Q: The target is Peroxynitrite isomerase, and the binder is an antibody Fv made of a VH and a VL chain.

Target sequence: MVFHIDADMSPRLAPLAWMLGRWEGAGVVGYPDRESGHFGQELIATHDGREFITWTSRTWMLDEDGRPGEPYAVESGFWRPEGEDGEFVLLLAHPTGYVEQYFGARHPERPSIEMATDGILRTAGAEEYTAAKRLYGLVDGDLMWVMDMAYKGHPMTSHMSAQLKRVEG

Starting design, VH and VL: VH: DVQLKQSGSSLVQPSQSLSVTCTVSGFYLDFHDVHWVRQSPGKGLEWLGVIKHSGNPEYNAAFISRLSITKDNSKSQVFFKMNSLQARDTAIYYCARLVFVVAPGDAESYWGQGTSVTVSS VL: DIQVTQTPSSLSASLGGKVTITCKTSQDIKKALAWYQHKPGKGPRLLIHYSSKLAPGIPSRFSGSGSGRDYSFSISNLEPEDIATYYCLQYKKLFTFGGGTKLEIK

The structures and the binding outcomes discussed here are all computed from models; none has been measured.

Q: Take VH G26D first, counting residues sequentially along each chain. G26 sits in CDR-H1, and the starting design has no clear predicted placement on the target, so its contacts are unknown. What does an acidic side chain do here?

A: The design is about as likely to bind as the starting one, by the model, so the starting design remains the incumbent. D26 has no reliable contacts either, and nothing in the structures explains the result.

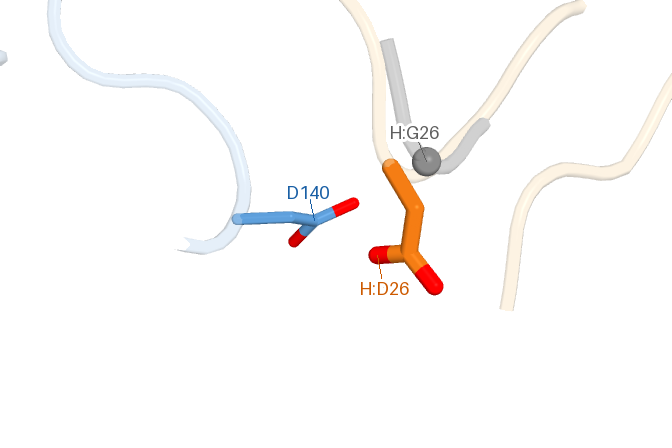
Close-up of VH G26D, with the old side chain in gray, the new one in orange and the target's D140 in blue. Dashes in these pictures mark polar contacts in a single prediction; the description keeps to bonds found in a majority of the models.

Q: The next design pairs two CDR-H1 mutations, VH Y28K and VH D30Y. One swaps an aromatic ring for a positive charge, the other a negative charge for a ring. The old contacts are still unknown. How does the pair fare?

A: It is less likely to bind than the incumbent, by the model, and neither mutation is kept. The new residues have no dependable placement, so the contacts can't say which of the two matters more.

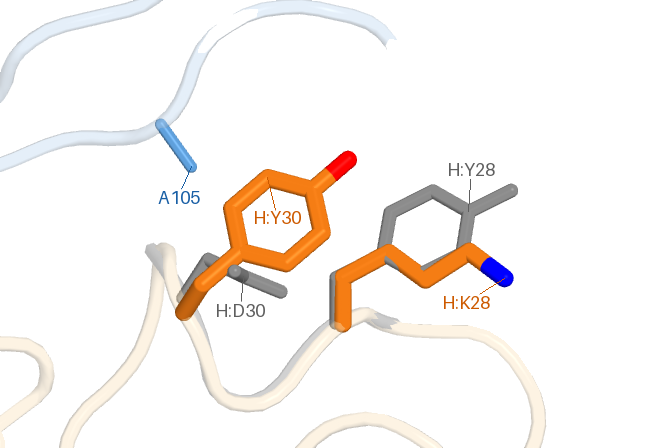
Close-up of VH Y28K and D30Y, with the old binder laid onto the new pose and the target's A105 drawn.

Q: Now VH L98G, at the start of CDR-H3. It removes a bulky greasy side chain, again from a position whose contacts are unknown. What follows?

A: By the model, this design is more likely to bind, and it becomes the incumbent. G98 itself makes no lasting contact with the target, so the benefit is probably indirect; glycine's small size and flexibility may let the rest of the loop settle differently.

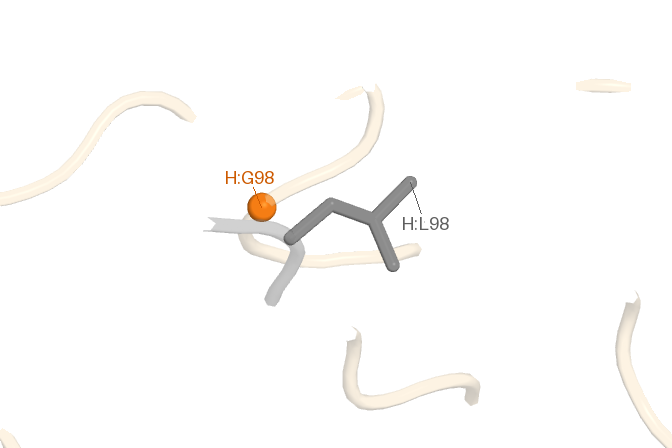
Close-up of VH L98G, where no target residue is near enough to be drawn.

Q: With L98G in place, the incumbent has contacts to discuss. VH H32T in CDR-H1 and VH S54K in CDR-H2 come together. H32 only grazes the target's M144, and S54 only grazes its D148. Does a lysine near that aspartate help?

A: The design is much less likely to bind, by the model, and the incumbent stands. Opposite charges would normally attract, but K54 and T32 have no reliable placement, and the pair can't be separated here.

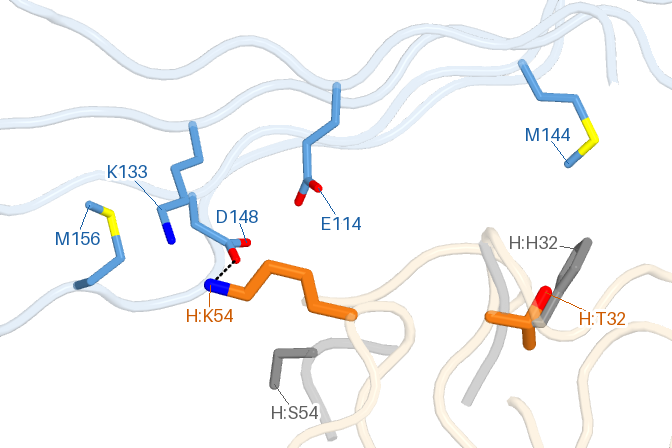
Close-up of VH H32T and S54K, with the target's E114, K133, M144, D148 and M156 drawn.

Q: Next are VH F31G in CDR-H1 and VH D106N in CDR-H3. F31 lies against the target's L135, Y136, G137, V139, M144 and W145, while D106 has no lasting contact. What happens without the ring?

A: By the model, binding becomes much less likely, and both mutations are dropped. No trustworthy pose remains. Glycine has no side chain to fill the space of the phenyl ring, which may be the main loss, though D106N changes at the same time.

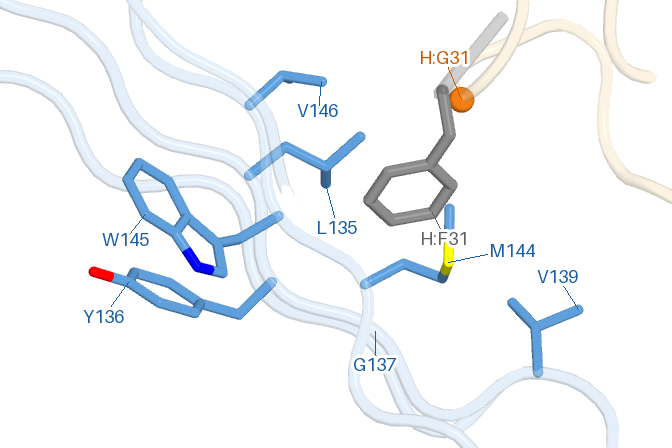
Close-up of VH F31G, laid onto the earlier design's pose, with the target's L135, Y136, G137, V139, M144, W145 and V146 drawn.

Q: In CDR-H3, VH V101 rests against the target's V28. The mutation V101M keeps the side chain hydrophobic but makes it longer. Is that tolerated?

A: This design is much less likely to bind than the incumbent, by the model, so V101 stays. M101 has no dependable contacts. Since both residues are hydrophobic, the longer side chain may simply fit poorly.

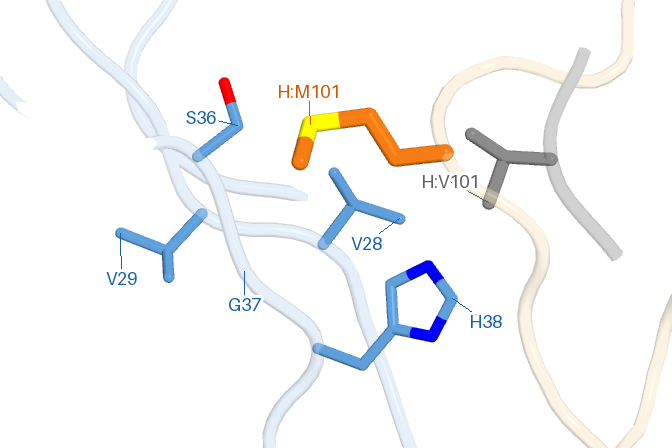
Close-up of VH V101M, laid onto the earlier design's pose, with the target's V28, V29, S36, G37 and H38 drawn.

Q: Two tyrosines come next, VH D30Y in CDR-H1 and VL K30Y in CDR-L1. VH D30 forms a salt bridge with the target's R110; VL K30 has no lasting contact. Can aromatic rings take over?

A: Binding is much less likely, by the model, and the incumbent is unchanged. The new tyrosines have no clear placement. Tyrosine can't replace the negative charge that faces R110, a plausible part of the loss, but the two mutations aren't tested apart.

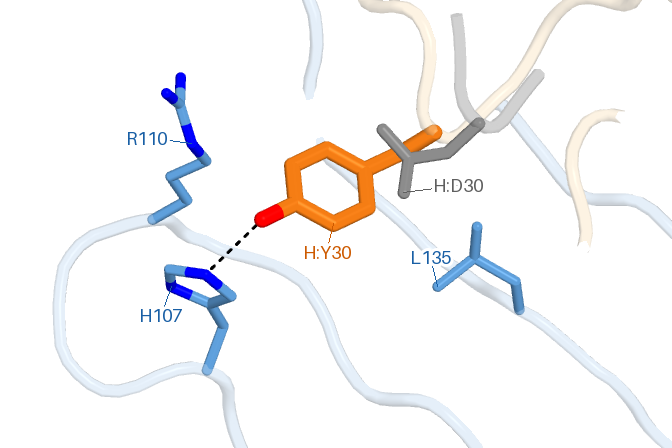
Close-up of VH D30Y, with the target's H107, R110 and L135 drawn.

Q: VH F31Y is a gentler change at F31. It keeps the ring that sits among L135, Y136, G137, V139, M144 and W145, and adds a hydroxyl. Does the ring suffice?

A: Not by the model, which makes this design less likely to bind, though the drop is smaller than in the design carrying F31G. F31 is retained. Y31 has no reliable contacts, and the added polar group may be unwelcome in largely nonpolar surroundings.

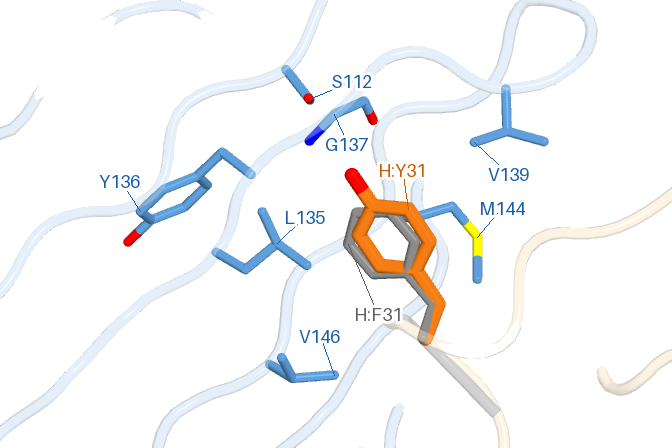
Close-up of VH F31Y, with the target's S112, L135, Y136, G137, V139, M144 and V146 drawn.

Q: VH H32V is now tried alone. H32 has just a slight contact with the target's M144. Does a hydrophobic valine suit that neighbor better?

A: The model finds this design less likely to bind, and H32 stays. V32 has no clear placement. Valine next to methionine looks reasonable on polarity, so the contacts leave this result unexplained.

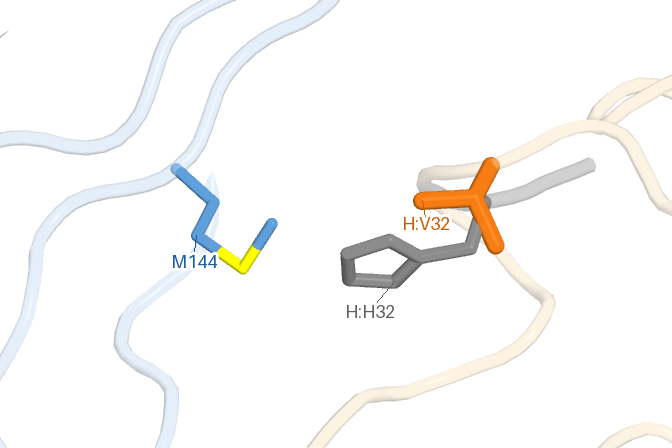
Close-up of VH H32V, with the target's M144 drawn.

Q: VH F31N puts a small, polar amide where F31 contacts L135, Y136, G137, V139, M144 and W145. How does it compare?

A: By the model, it is much less likely to bind than the incumbent, which stands. No dependable pose is left. Asparagine lacks the aromatic, hydrophobic surface that this patch seems to favor.

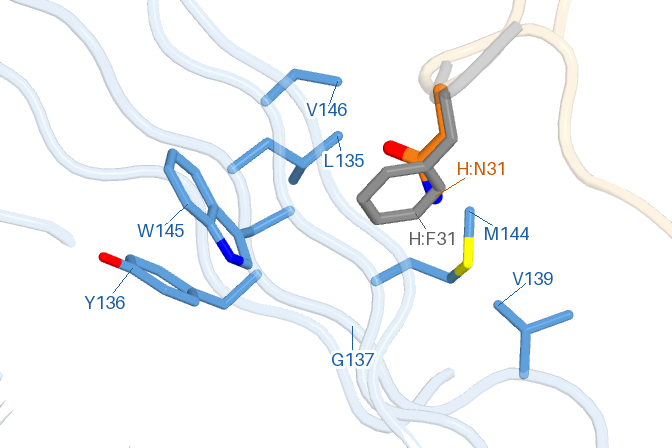
Close-up of VH F31N, laid onto the earlier design's pose, with the target's L135, Y136, G137, V139, M144, W145 and V146 drawn.

Q: Back in CDR-H2, VH S54N is a single mutation. S54 barely reaches the target's D148. What does the larger, uncharged amide do?

A: This design is much more likely to bind, by the model, and becomes the incumbent. N54 now hydrogen-bonds to D148 and lies against it, likely because its longer polar side chain reaches further than serine's. On VL, K30 gains a salt bridge with the target's E35, and K31 one with E64.

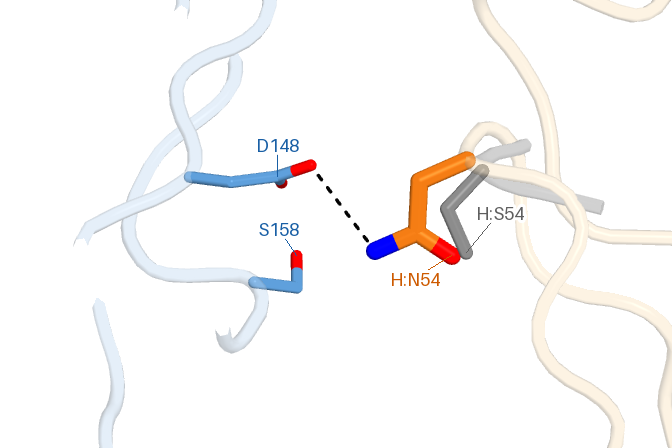
Close-up of VH S54N, with the target's D148 and S158 drawn.

Q: On this incumbent, VH D30 pairs with the target's R110 and also lies against L135. VH D30L gives up the charge for a greasy side chain. Could L135 make up for it?

A: Apparently not: binding is much less likely, by the model, and D30 is kept. L30 has no reliable contacts. Losing the negative charge opposite R110 is the likely cost.

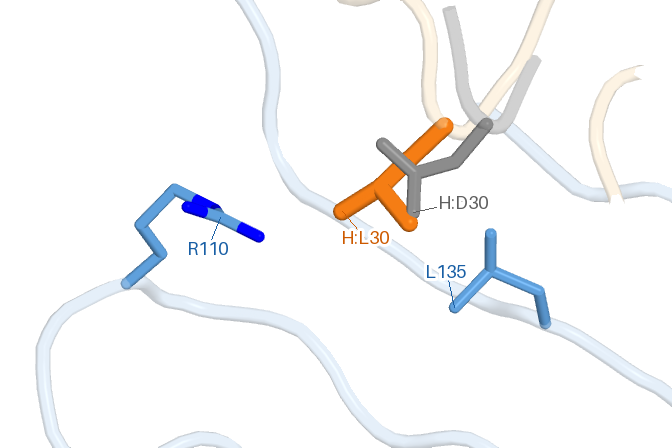
Close-up of VH D30L, with the target's R110 and L135 drawn.

Q: The next two mutations are in CDR-L2, VL S52K and VL K53I. S52 has no lasting contact. K53 lies against the target's E64 and D65, and its side chain hydrogen-bonds to their backbone. What comes of moving the lysine by one position?

A: By the model, the design is more likely to bind, and both mutations join the incumbent. K52 forms a salt bridge with D65, as suits a positive charge near acidic residues, while I53 only brushes E64. Elsewhere, VH V102 loses a backbone hydrogen bond to the target's H38. The pair's gain can't be divided.

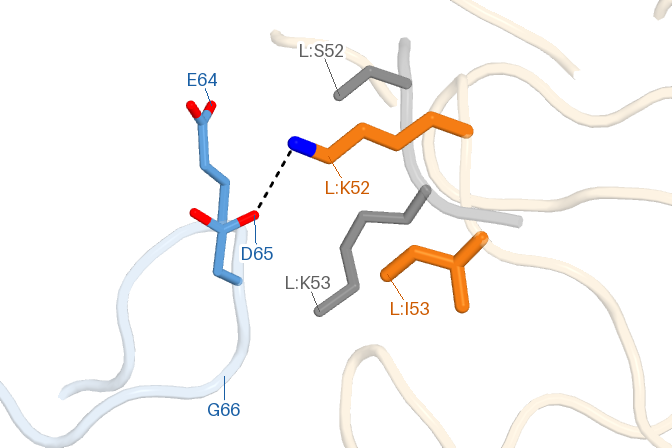
Close-up of VL S52K and K53I, with the target's E64, D65 and G66 drawn.

Q: VH V102S and VH E108L both fall in CDR-H3. V102 shares a backbone-to-backbone hydrogen bond with the target's G27; E108 has no lasting contact. Do they help together?

A: They do, by the model: the design is more likely to bind and is the new incumbent. The pose shifts. The backbone of S102 now hydrogen-bonds to S161, V101 lies against M144 and S161, and A103 against V28. L108 still has no lasting contact, and neither mutation can be given the credit alone.

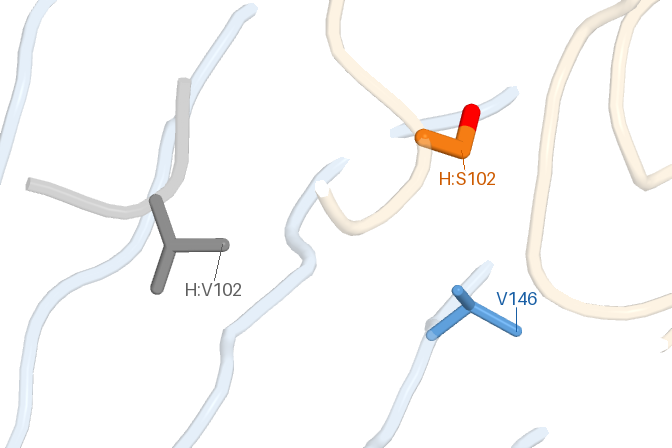
Close-up of VH V102S, with the old binder laid onto the new pose and the target's V146 drawn.

Q: VH Y28R in CDR-H1 is combined with VH A103L in CDR-H3. Y28 lies against the target's R110 and V139, and A103 against V28. What do an arginine and a larger hydrophobic residue bring?

A: A design much less likely to bind, by the model, so neither is carried forward. R28 hydrogen-bonds to S112 but sits close to R110, and this like charge may be what hurts. L103 still meets V28, yet D30 loses its salt bridge with R110, and P104 its contact with V28.

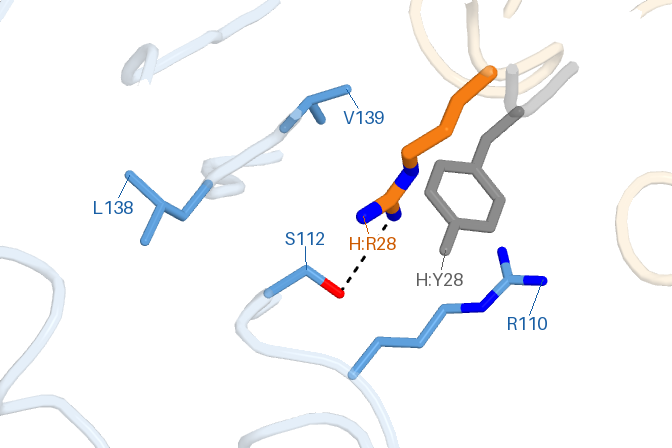
Close-up of VH Y28R, with the target's R110, S112, L138 and V139 drawn.

Q: VH F100W and VH V101P are neighbors in CDR-H3. F100 has no lasting contact, while V101 lies against the target's M144, S161 and A162. How does this pair do?

A: By the model it is more likely to bind, and it replaces the incumbent. W100 now covers A26, G27, V28 and H38, where its large aromatic surface probably helps. P101 keeps M144 and S161 and adds a backbone hydrogen bond to S161. VH K52 gains a hydrogen bond to S158, and P104 trades V28 for S158 and H159. There are losses too: F31 leaves W145, and N54 no longer lies against D148.

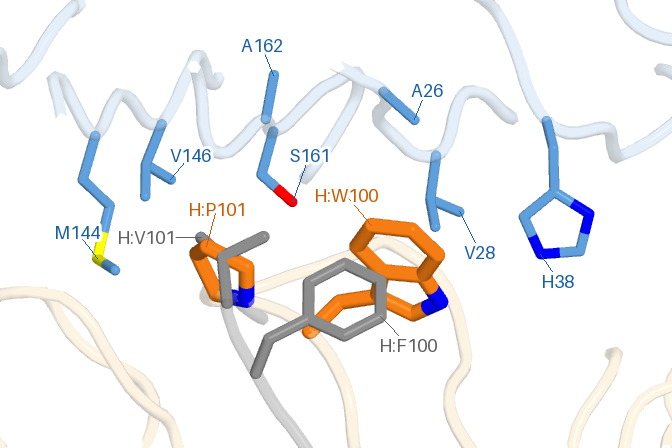
Close-up of VH F100W and V101P, with the target's A26, V28, H38, M144, V146, S161 and A162 drawn.

Q: VH D30G returns to the residue that pairs with R110 and lies against L135. This time the side chain is removed altogether. Does the incumbent lose much?

A: The design is less likely to bind, by the model, so D30 remains. G30 only grazes L135 and V146. F31 picks up W145 and V146, and VL K31 lies against E64, but these gains don't offset the loss, plausibly of the charge facing R110.

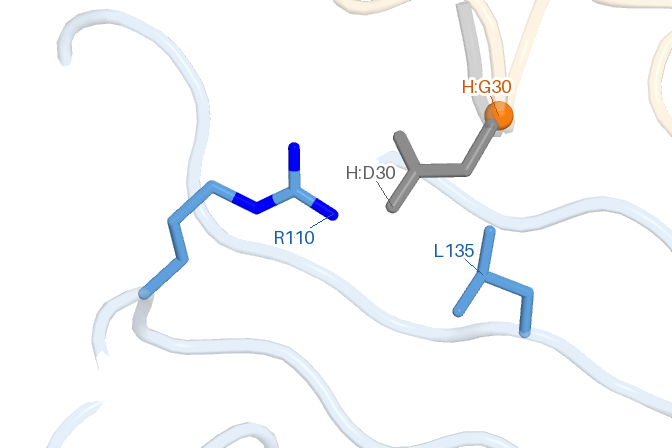
Close-up of VH D30G, with the target's R110 and L135 drawn.

Q: Which design stands at the end?

A: The one that brought in F100W and V101P. It also carries VH L98G, S54N, V102S and E108L, and VL S52K and K53I. By the model, it is much more likely to bind than the starting design, and its predicted pose is a confident one.

Final design, VH and VL: VH: DVQLKQSGSSLVQPSQSLSVTCTVSGFYLDFHDVHWVRQSPGKGLEWLGVIKHNGNPEYNAAFISRLSITKDNSKSQVFFKMNSLQARDTAIYYCARGVWPSAPGDALSYWGQGTSVTVSS VL: DIQVTQTPSSLSASLGGKVTITCKTSQDIKKALAWYQHKPGKGPRLLIHYSKILAPGIPSRFSGSGSGRDYSFSISNLEPEDIATYYCLQYKKLFTFGGGTKLEIK

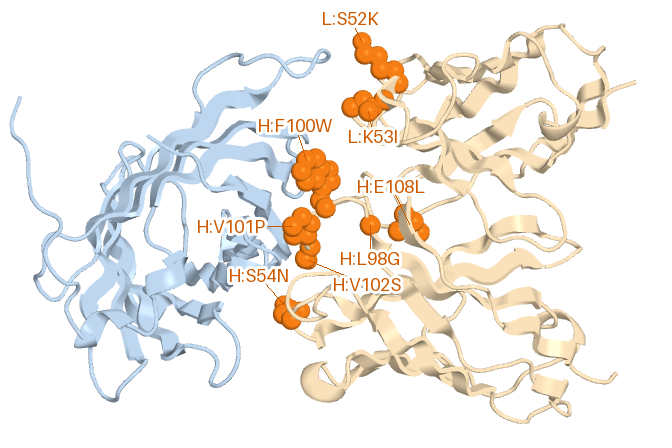
The whole final complex, with the target in pale blue, the binder in pale orange and the side chains that differ from the start shown as orange spheres.

Q: What, then, does this target want from a binder?

A: The predictions favor a phenylalanine at VH 31, set among S112, L135, Y136, G137, V139 and M144. Tyrosine, asparagine and, alongside D106N, glycine all do worse. Beside it, VH 30 should be acidic to pair with R110: leucine and glycine each fail alone, and tyrosine fails in both pairs that include it. Extra positive charge near R110 looks risky, since Y28K and Y28R both appear in losing pairs, though neither is tested alone. H32 is best left as it is, for reasons the contacts don't show.

In CDR-H2, asparagine at VH 54 is favored over serine, though its contact with D148 fades in the final pose, where H53 hydrogen-bonds to D148 instead. Lysine at 54 fares badly alongside H32T.

In CDR-H3, the predictions favor glycine at 98, then a broad aromatic at 100 over A26, G27, V28 and H38, and a compact residue at 101 against M144 and S161. Methionine at 101 does badly; tryptophan and proline arrive together, so their shares are unknown.

On VL, lysines suit the target's acidic patch: K30 pairs with E35, and K31 and K52 with E64. The support for K52 comes only from its pairing with K53I. What to avoid, then, is shrinking or adding polarity at F31, losing the negative charge at D30, and lengthening the side chain at 101.